Fitting an antibody to a helical face of an efflux adaptor

The binder covers a helical surface where arginines, a lysine and glutamates lie among leucines, glutamines and threonines. This surface belongs to the periplasmic adaptor subunit of an RND efflux transporter from an unclassified Raoultella.

Target sequence: MSDSIVLTGQIHARREVNLAFQLAGKIVAGPAEVGDEIKVGQIVARLENTTELNTCDAAQADLAAARAVLTQAQTNERRLAVLAKERAVSYMDYEDVERQMKTAREQVRAAGVPLGSAEAQLGYTVLRATADSVVVAKHAEVGEVVATGSQVITLAQHGGLDAYFDAPARLP

Starting antibody Fv: VH: QVQLVQSGAEVKKPGSSVKVSCKASGYTFTDLNINWVRQAPGQGLEWMGEIDPEDGKTYYNEKFKAKATITADKSTSTAYMELSSLRSEDTAVYYCARPQDTSLYILEYWGQGTTVTVSS VL: DIQMTQSPSSLSASVGDRVTITCRASQDIEDELNWYQQKPGKAPKLLIYYTDRLQSGVPSRFSGSGSGTDFTFTISSLQPEDIATYFCQQDDRFPYTFGGGTKVEIK

Predicted structure:
């Protein structure tokens, strides 16, 4: 005959994390449903991102245009450097092409900054889990316009679950 | 993940020629020039020249203009460098390299190098 | 062609030491100076471009400074994995040219 002891206990998640967007906007996907298991890096909600995508596309086009100018200017500088060394063009002609190349280099350097900013803004339109988690609460729905910092979803991160048991007054 | 993979080591006799290949992957081959750099044993690096794979135009360091012929094949995303009339001083490691996307001229990605040994 | 004179040609230092390598251009190259690391049997690796900008993934103990004709490369605290030859390179104008290299060893 085996005796068993029934212990009552509660399981507590070690951490709950409230996720919110860094941008205001309309939710177009998610949030994930309560009880869903979420893996690290998984997207749990998205904002409408048409403006952010268009800004990225514009910045990328500007960078590409600057690169095309630089490609042509570098080709010209290389060609005239060879010709100037062979004394087939004047030093003044070479200097003009070198100056054009340097200007184009600076324009490429400058065009990279807006692209980086646009990519960051686009990244803010998605919420990602930072650890394996379970969804414990939703605070927003698809179609809802949320403000910057408004809670969208609460996740319980898998860092271990604490079990706490009440011991019986006496044991057999 | 940009990658440049070069052909294997070569041992050649004086007076012969060698063609080194550099296969590019992970980007649009025609967007960026392929550069060639040599390193003689125990010595530093020397920039040899470059090719624009879009139109095949080449630009050489004058020191190597009569020695090296750089070509590219768009259909296989492969650049080549042929060294002619090999002499013992052509013994070196030869690298291909590609610039950063952002600068278009600062060499970020390098092949593993191809050792060419010229001995009689 | 722009000549790049690098010094010293070799040096030996202890782990934790500050290491300084200099590079001098034969004419003004503004900030168009790059630094490469080459470990034995490996291809060069870009560490620094535009004189002082670290390439992605390069540890912050590496730094560069200078302008015009005089440039400096510094390892703030030498680590065992920093044993390599270091090269400067100008890309201000065609043809691009490298310094002669500095071999860094651990005592």
């Amino acid at each position: 005959m085996s005796d068993s002891i029934v212990l009552t206990g509660q399981i507590h998640a070690r951490r709950e994390v409230n996720l919110a967007f860094q941008l205001a906007g309309k939710i177009v996907a998610g949030p994930a449903e309560v009880g869903d298991e979420i893996k690290v890096g998984q997207i749990v909600a998205r904002l409408e991102n048409t403006t952010e995508l268009n800004t990225c596309d514009a910045a990328q086009a500007d960078l590409a245009a600057a690169r095309a100018v630089l490609t042509q200017a570098q080709t010209n500088e290389r060609r005239l450097a060879v010709l100037a060394k062979e004394r087939a063009v004047s030093y003044m002609d070479y200097e003009d092409v070198e100056r054009q190349m340097k200007t184009a280099r600076e324009q490429v350097r400058a065009a990279g900054v807006p692209l980086g900013s646009a990519e960051a803004q686009l990244g803010y339109t998605v919420l990602r889990a930072t650890a394996d988690s379970v969804v414990v609460a939703k605070h927003a729905e698809v179609g809802e316009v949320v403000a910057t910092g408004s809670q969208v979803i609460t996740l319980a991160q898998h860092g271990g679950l604490d079990a706490y048991f009440d011991a019986p007054a006496r044991l057999p | 993940q940009v990658q440049l993979v070069q052909s294997g080591a070569e041992v050649k006799k004086p007076g012969s020629s060698v063609k080194v290949s550099c296969k590019a992957s992970g980007y649009t081959f025609t967007d960026l020039n392929i550069n060639w750099v040599r390193q003689a044993p125990g010595q530093g690096l020397e920039w040899m020249g470059e090719i624009d794979p879009e139109d095949g135009k080449t630009y050489y360091n004058e020191k190597f203009k009569a020695k090296a012929t750089i070509t590219a094949d768009k259909s296989t995303s492969t650049a080549y460098m042929e060294l002619s009339s090999l002499r013992s001083e052509d013994t070196a490691v030869y690298y291909c390299a590609r610039p950063q996307d952002t600068s278009l001229y600062i060499l970020e990605y390098w092949g593993q190098g191809t050792t060419v040994t010229v001995s009689s | 062609d722009i000549q790049m004179t690098q010094s010293p040609s070799s040096l030996s230092a202890s782990v934790g030491d500050r290491v300084t390598i200099t590079c001098r251009a034969s004419q003004d190259i503004e900030d168009e100076l790059n630094w490469y690391q080459q470990k034995p049997g490996k291809a060069p690796k870009l560490l620094i471009y535009y004189t002082d900008r670290l390439q992605s993934g390069v540890p912050s103990r590496f730094s560069g400074s200078g302008s015009g004709t005089d440039f400096t490369f510094t390892i703030s605290s030498l680590q065992p994995e920093d044993i390599a030859t270091y090269f400067c390179q100008q890309d201000d104008r065609f043809p691009y040219t490298f310094g002669g290299g500095t071999k860094v060893e651990i005592k």

Nothing here is measured: every structure and every effect on binding is a model's prediction. H: and L: mark the binder's heavy and light chains, and target residues have no prefix. Numbering is sequential along each chain. Each mutant is made from, and compared with, the best design so far, called the reference.

Do H:Gln100 to Lys, H:Asp101 to Glu, H:Ser103 to Asp and H:Tyr105 to Phe together qualify as an improvement?

Prediction: They qualify; binding goes up. H:Ser103 only grazes the target, whereas Asp forms salt bridges with Arg105 and Arg109. H:Phe105 still rests on Arg105 but leaves Gln74, H:Glu101 keeps a backbone hydrogen bond to Arg67, and H:Lys100, like the Gln, makes no lasting contact. The binder shifts, gaining and losing bridges elsewhere. An acid paired with two arginines is a plausible benefit, though no swap is isolated. This mutant becomes the reference.

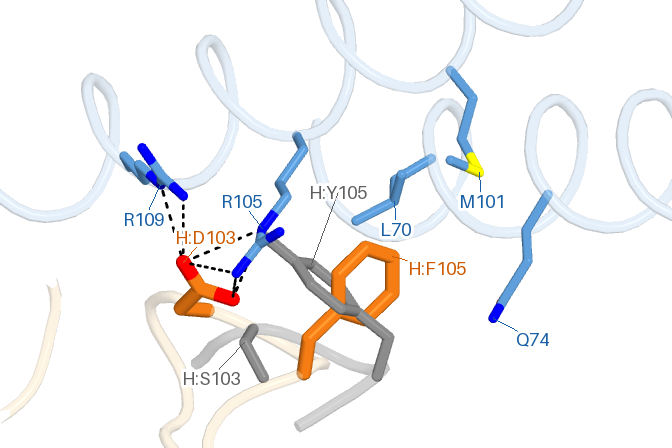
H:Tyr105 to Phe and H:Ser103 to Asp near Arg105 and Arg109, with old side chains gray, new ones orange and target residues blue. In every panel, a dashed line is a polar contact in that particular model; the text goes by what most predictions agree on, which may be fewer bonds.

Does combining H:Glu50 to Lys, H:Asp103 to Lys, L:Tyr50 to Gln and L:Phe94 to Val strengthen, weaken or preserve binding?

Prediction: It weakens binding greatly, and the binder cannot be placed reliably. Both lysines replace acids that bridge to target arginines (Arg78, Arg105 and Arg109), so repulsion is a likely cause. Removing the rings that lie against Arg109 and Arg78 may also contribute.

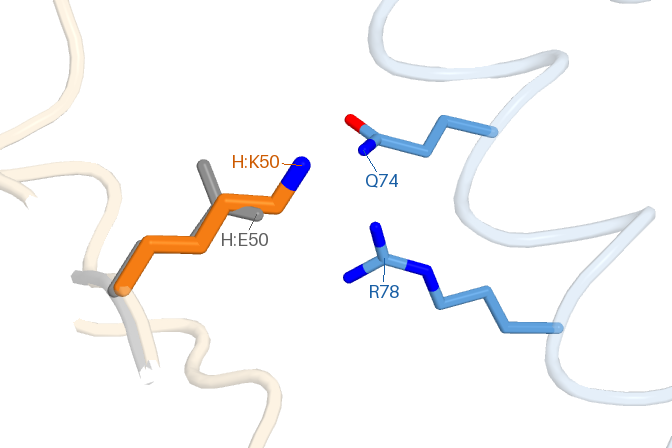
H:Glu50 to Lys near Gln74 and Arg78, overlaid on the reference pose.

Should H:Asp103 to Val with L:Asp91 to Trp count as a gain in binding?

Prediction: No, it loses heavily, with no dependable bound structure. In the reference both aspartates pair with Arg105, and H:Asp103 also holds Arg109. Uncharged replacements cannot make these bridges, which probably explains the loss.

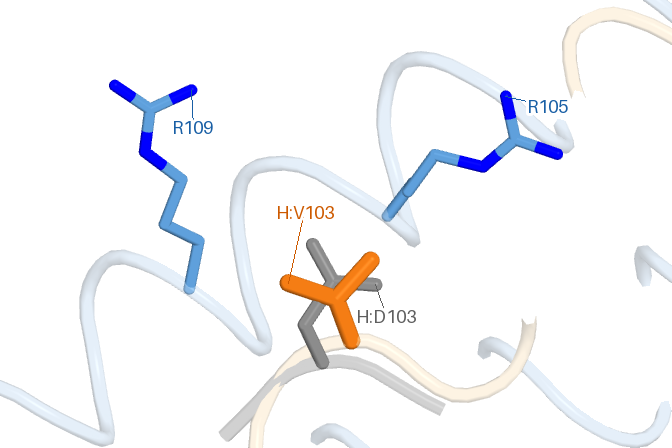
H:Asp103 to Val, with Arg105 and Arg109.

Would H:Asp31 to Glu with L:Phe94 to Met make a stronger or weaker binder?

Prediction: Stronger. The longer acid keeps the salt bridge to Arg67, and flexible Met takes over the ring's packing against Arg78. Elsewhere, H:Phe105 settles onto Leu70 and Gln74, suggesting a better overall fit that cannot be credited to either swap alone. Both enter the reference.

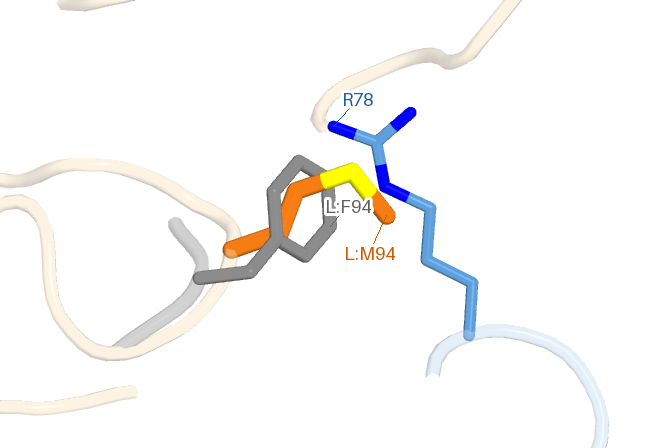
L:Phe94 to Met beside Arg78.

Is the H:Asp103 to Glu mutant going to bind worse?

Prediction: Yes, far worse. Glu lies against Arg109 and bridges to it but loses Arg105, and new packing of H:Thr102 on Leu63 does not compensate. The charge is unchanged, so the extra methylene seems to spoil the geometry for holding both arginines.

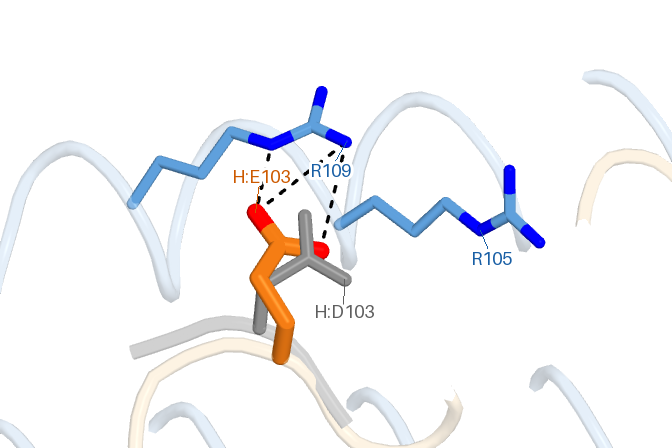
H:Asp103 to Glu, with Arg105 and Arg109.

Do H:Glu50 to Leu, H:Glu101 to Gly, H:Thr102 to Phe and L:Asp92 to Asn together qualify as an improvement?

Prediction: They don't; binding falls sharply, and the binder's placement is uncertain. The acids that bridge to Arg78 and Lys102 are gone. Gly may also loosen the backbone that bonds to Arg67, and Phe may crowd a spot that Thr only skims. These effects cannot be separated.

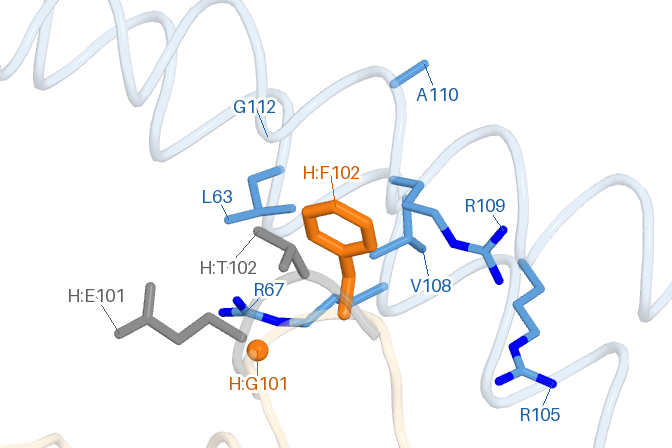
H:Thr102 to Phe and H:Glu101 to Gly near Leu63, Arg67 and Val108, overlaid on the reference pose.

Does H:Asp52 to Asn strengthen, weaken or preserve binding?

Prediction: It strengthens binding, by this estimate. Acid and amide alike just brush Thr71, while H:Lys57 gains packing against Thr75. Removing the charge may let this loop settle differently, but the contacts offer little explanation. The swap joins the reference.

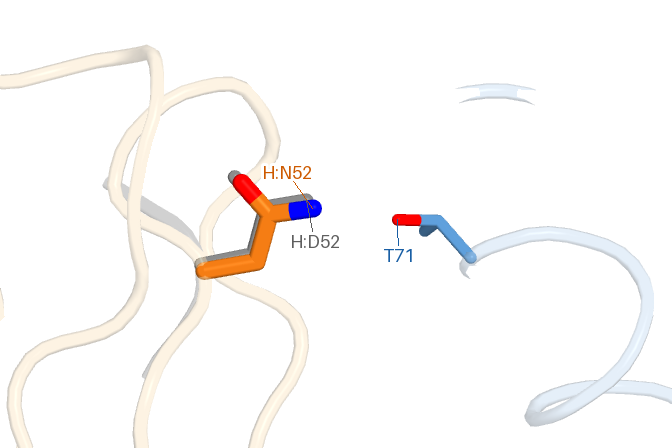
H:Asp52 to Asn beside Thr71.

Should H:Tyr59 to Ile with H:Glu101 to Leu count as a gain in binding?

Prediction: No, it loses binding. Ile retains the packing against Gln74 and Arg78, and Leu the backbone bond to Arg67. However, the hydrogen bonds from H:Tyr59 to Thr75 and H:Glu101 to Gln60 disappear, as does H:Lys57's packing. Nonpolar side chains appear to suit these polar partners less well.

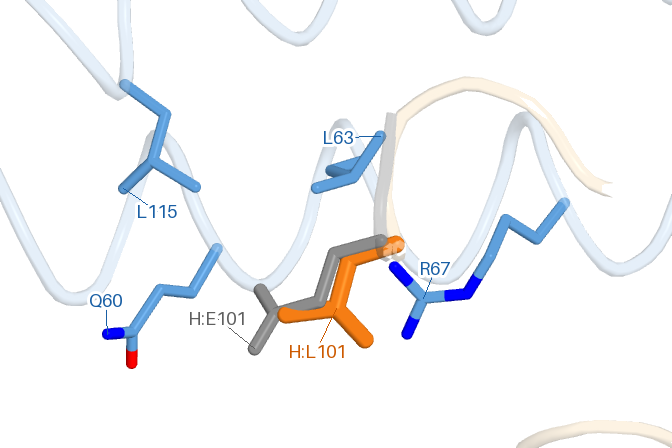
H:Glu101 to Leu near Gln60, Leu63 and Arg67.

Would H:Lys57 to Ala, H:Asp103 to Ser, H:Phe105 to Ile and L:Tyr50 to Arg together make a stronger or weaker binder?

Prediction: Much weaker. All three heavy-chain positions disengage, giving up the Thr75 contact, the double salt bridge and the ring's packing on Leu70, Gln74 and Arg105. L:Arg50 brings a positive charge next to Arg109, and L:Asp91 lets go of Arg105. Several of these changes probably add up.

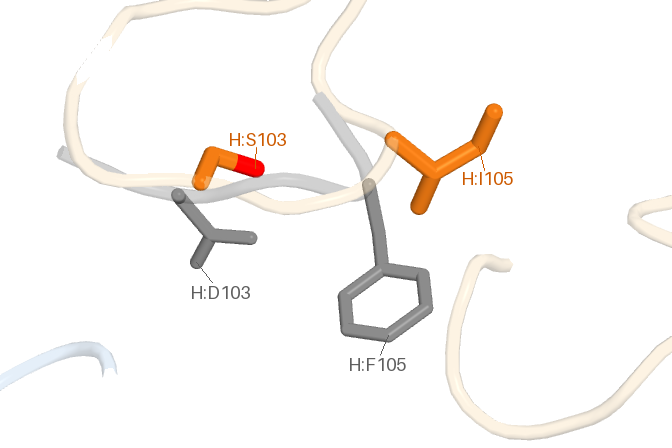
H:Phe105 to Ile and H:Asp103 to Ser, with the reference overlaid on the mutant's pose.

Is the H:Asp103 to Asn mutant going to bind worse?

Prediction: Yes, far worse. Asn has nearly the shape of Asp, yet it loses both bridges and merely grazes Arg105 and Val108. A new bridge from L:Asp31 to Arg109 does not rescue it. This suggests that the position needs charge as well as the right length.

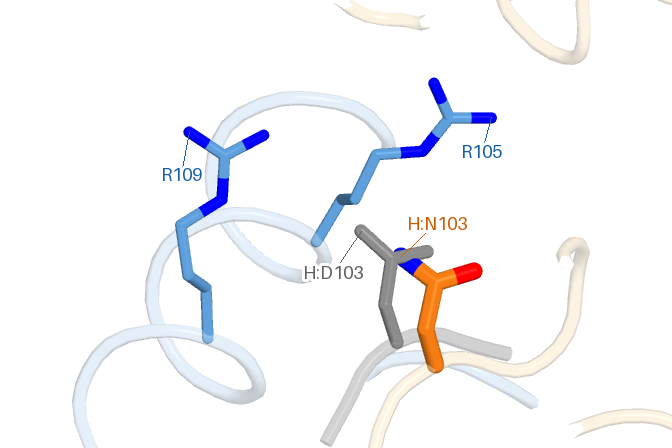
H:Asp103 to Asn, with Arg105 and Arg109.

Does L:Asp91 to Tyr qualify as an improvement?

Prediction: It doesn't; binding drops steeply. Tyr keeps the backbone hydrogen bond to Arg105 but trades the salt bridge for packing. H:Asp103 also loses both its bridges, and L:Glu32 loses Arg109, so the bulky ring apparently disrupts the surrounding charge network.

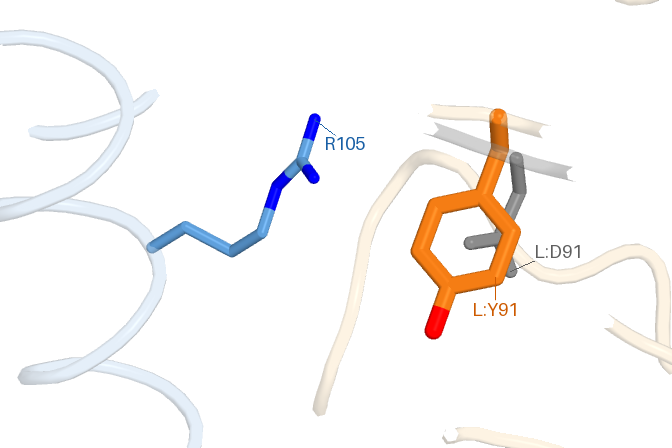
L:Asp91 to Tyr beside Arg105.

Does H:Asp103 to Leu strengthen, weaken or preserve binding?

Prediction: It weakens binding greatly, and no trustworthy pose emerges. Leu branches like Asp but offers neither charge nor side-chain hydrogen bonds, presumably leaving Arg105 and Arg109 without their shared partner.

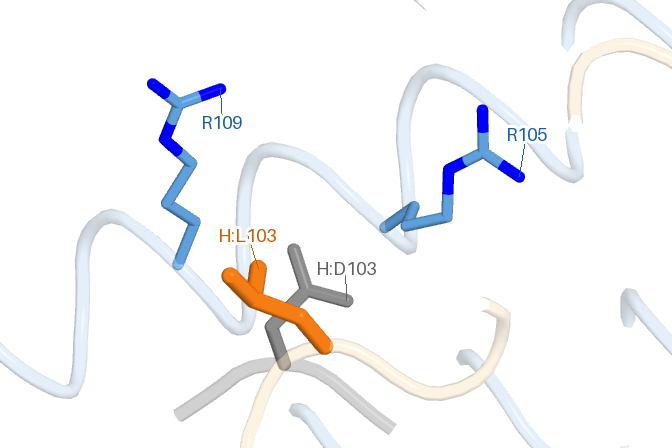
H:Asp103 to Leu, with Arg105 and Arg109.

Should H:Asp103 to Glu with L:Glu32 to Asp count as a gain in binding?

Prediction: No, it loses a great deal. Each original acid bridges both arginines, but H:Glu103 holds only Arg109 and L:Asp32 only Arg105. H:Leu32 and H:Leu104 also come off Arg67. Shortening one acid evidently fails to offset lengthening the other, though its own cost is unclear.

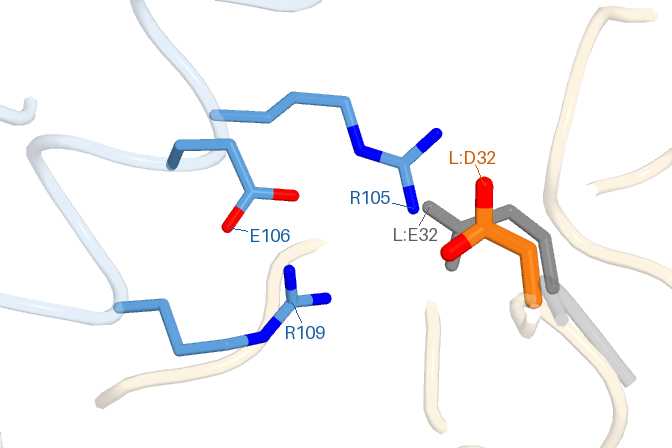
L:Glu32 to Asp near Arg105, Glu106 and Arg109.

Would H:Ile106 to Val make a stronger or weaker binder?

Prediction: Stronger. Both side chains make only glancing contact with Arg105, and H:Lys57 loses its packing on Thr75. The contacts do not explain why one less carbon helps. This mutant becomes the reference.

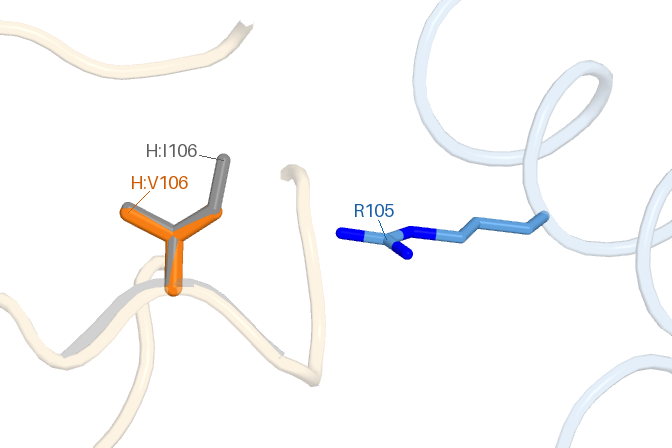
H:Ile106 to Val beside Arg105.

Is the L:Tyr50 to Val mutant going to bind worse?

Prediction: No, about equally. Tyr lies against Arg109, whereas the smaller Val scarcely reaches it, and L:Arg53 now sits near that same positive charge. The ring's packing seems dispensable, but the reference keeps Tyr.

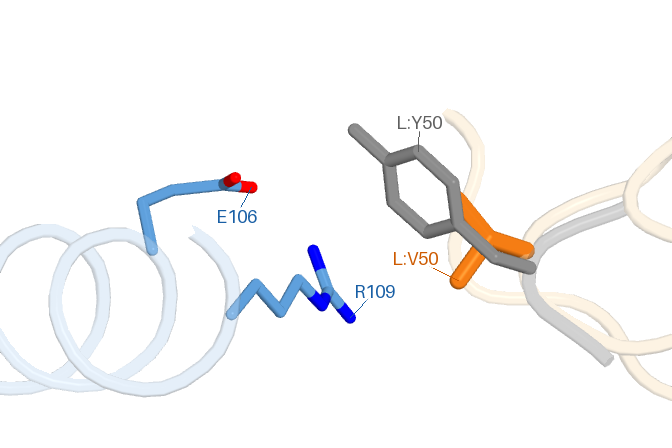
L:Tyr50 to Val near Glu106 and Arg109.

Does H:Thr102 to Asp qualify as an improvement?

Prediction: It doesn't; binding is flat. Like Thr, Asp only skims Leu63, Val108, Arg109 and Gly112. Neighbouring H:Glu101 gains a bridge to Arg67, but the added acid forms none itself, which may be why it brings no benefit. The reference stands.

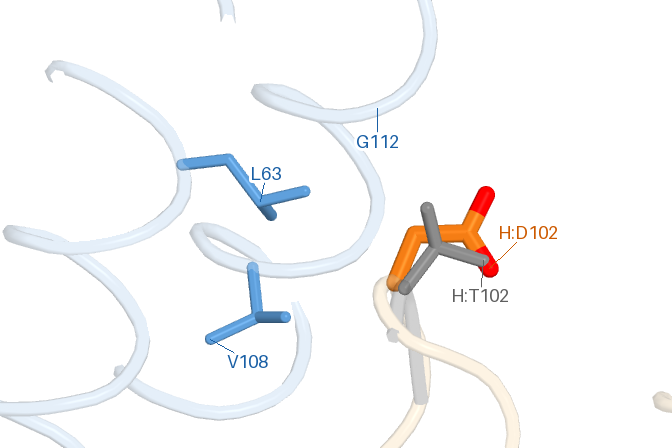
H:Thr102 to Asp near Leu63, Val108 and Gly112.

The best design overall is the reference reached with H:Ile106 to Val, and it is predicted to bind far better than the start. It also carries H:Asp31 to Glu, H:Asp52 to Asn, H:Gln100 to Lys, H:Asp101 to Glu, H:Ser103 to Asp, H:Tyr105 to Phe and L:Phe94 to Met.

Final sequence: VH: QVQLVQSGAEVKKPGSSVKVSCKASGYTFTELNINWVRQAPGQGLEWMGEINPEDGKTYYNEKFKAKATITADKSTSTAYMELSSLRSEDTAVYYCARPKETDLFVLEYWGQGTTVTVSS VL: DIQMTQSPSSLSASVGDRVTITCRASQDIEDELNWYQQKPGKAPKLLIYYTDRLQSGVPSRFSGSGSGTDFTFTISSLQPEDIATYFCQQDDRMPYTFGGGTKVEIK

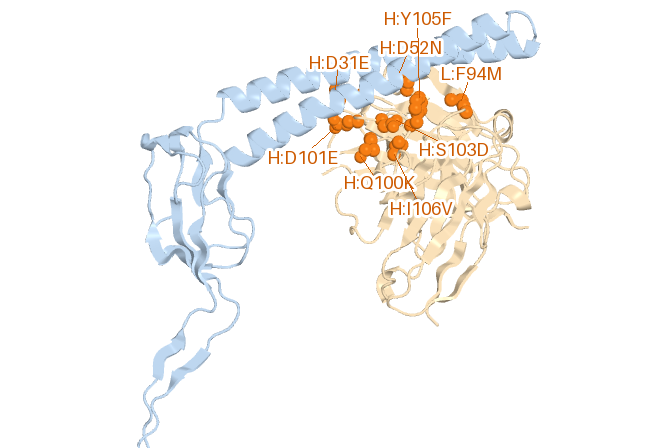
The final complex, with the target pale blue, the binder pale orange and side chains that differ from the start as orange spheres.

On this target, the predictions favor precisely placed acids around Arg105 and Arg109. The clearest case is H:Asp103 in the third heavy-chain loop, where a longer acid, an amide and a hydrophobic side chain each cost heavily on their own. L:Asp91 and L:Glu32 complete that network, while H:Glu31 pairs with Arg67, L:Glu30 and L:Asp92 with Lys102, and L:Arg93 with Glu98.

Around these charges, the favored design sets H:Leu104 and H:Phe105 against Leu70 and its neighbours and L:Met94 against Arg78, with H:Tyr59 both packing and hydrogen bonding to Thr75. None of these four is tested alone. The predictions also prefer Asn at H:52 and Val at H:106, for unclear reasons. They argue against removing or resizing the bridging acids, putting a bulky ring at L:91 and, judging from combined swaps, facing the arginines with positive charges.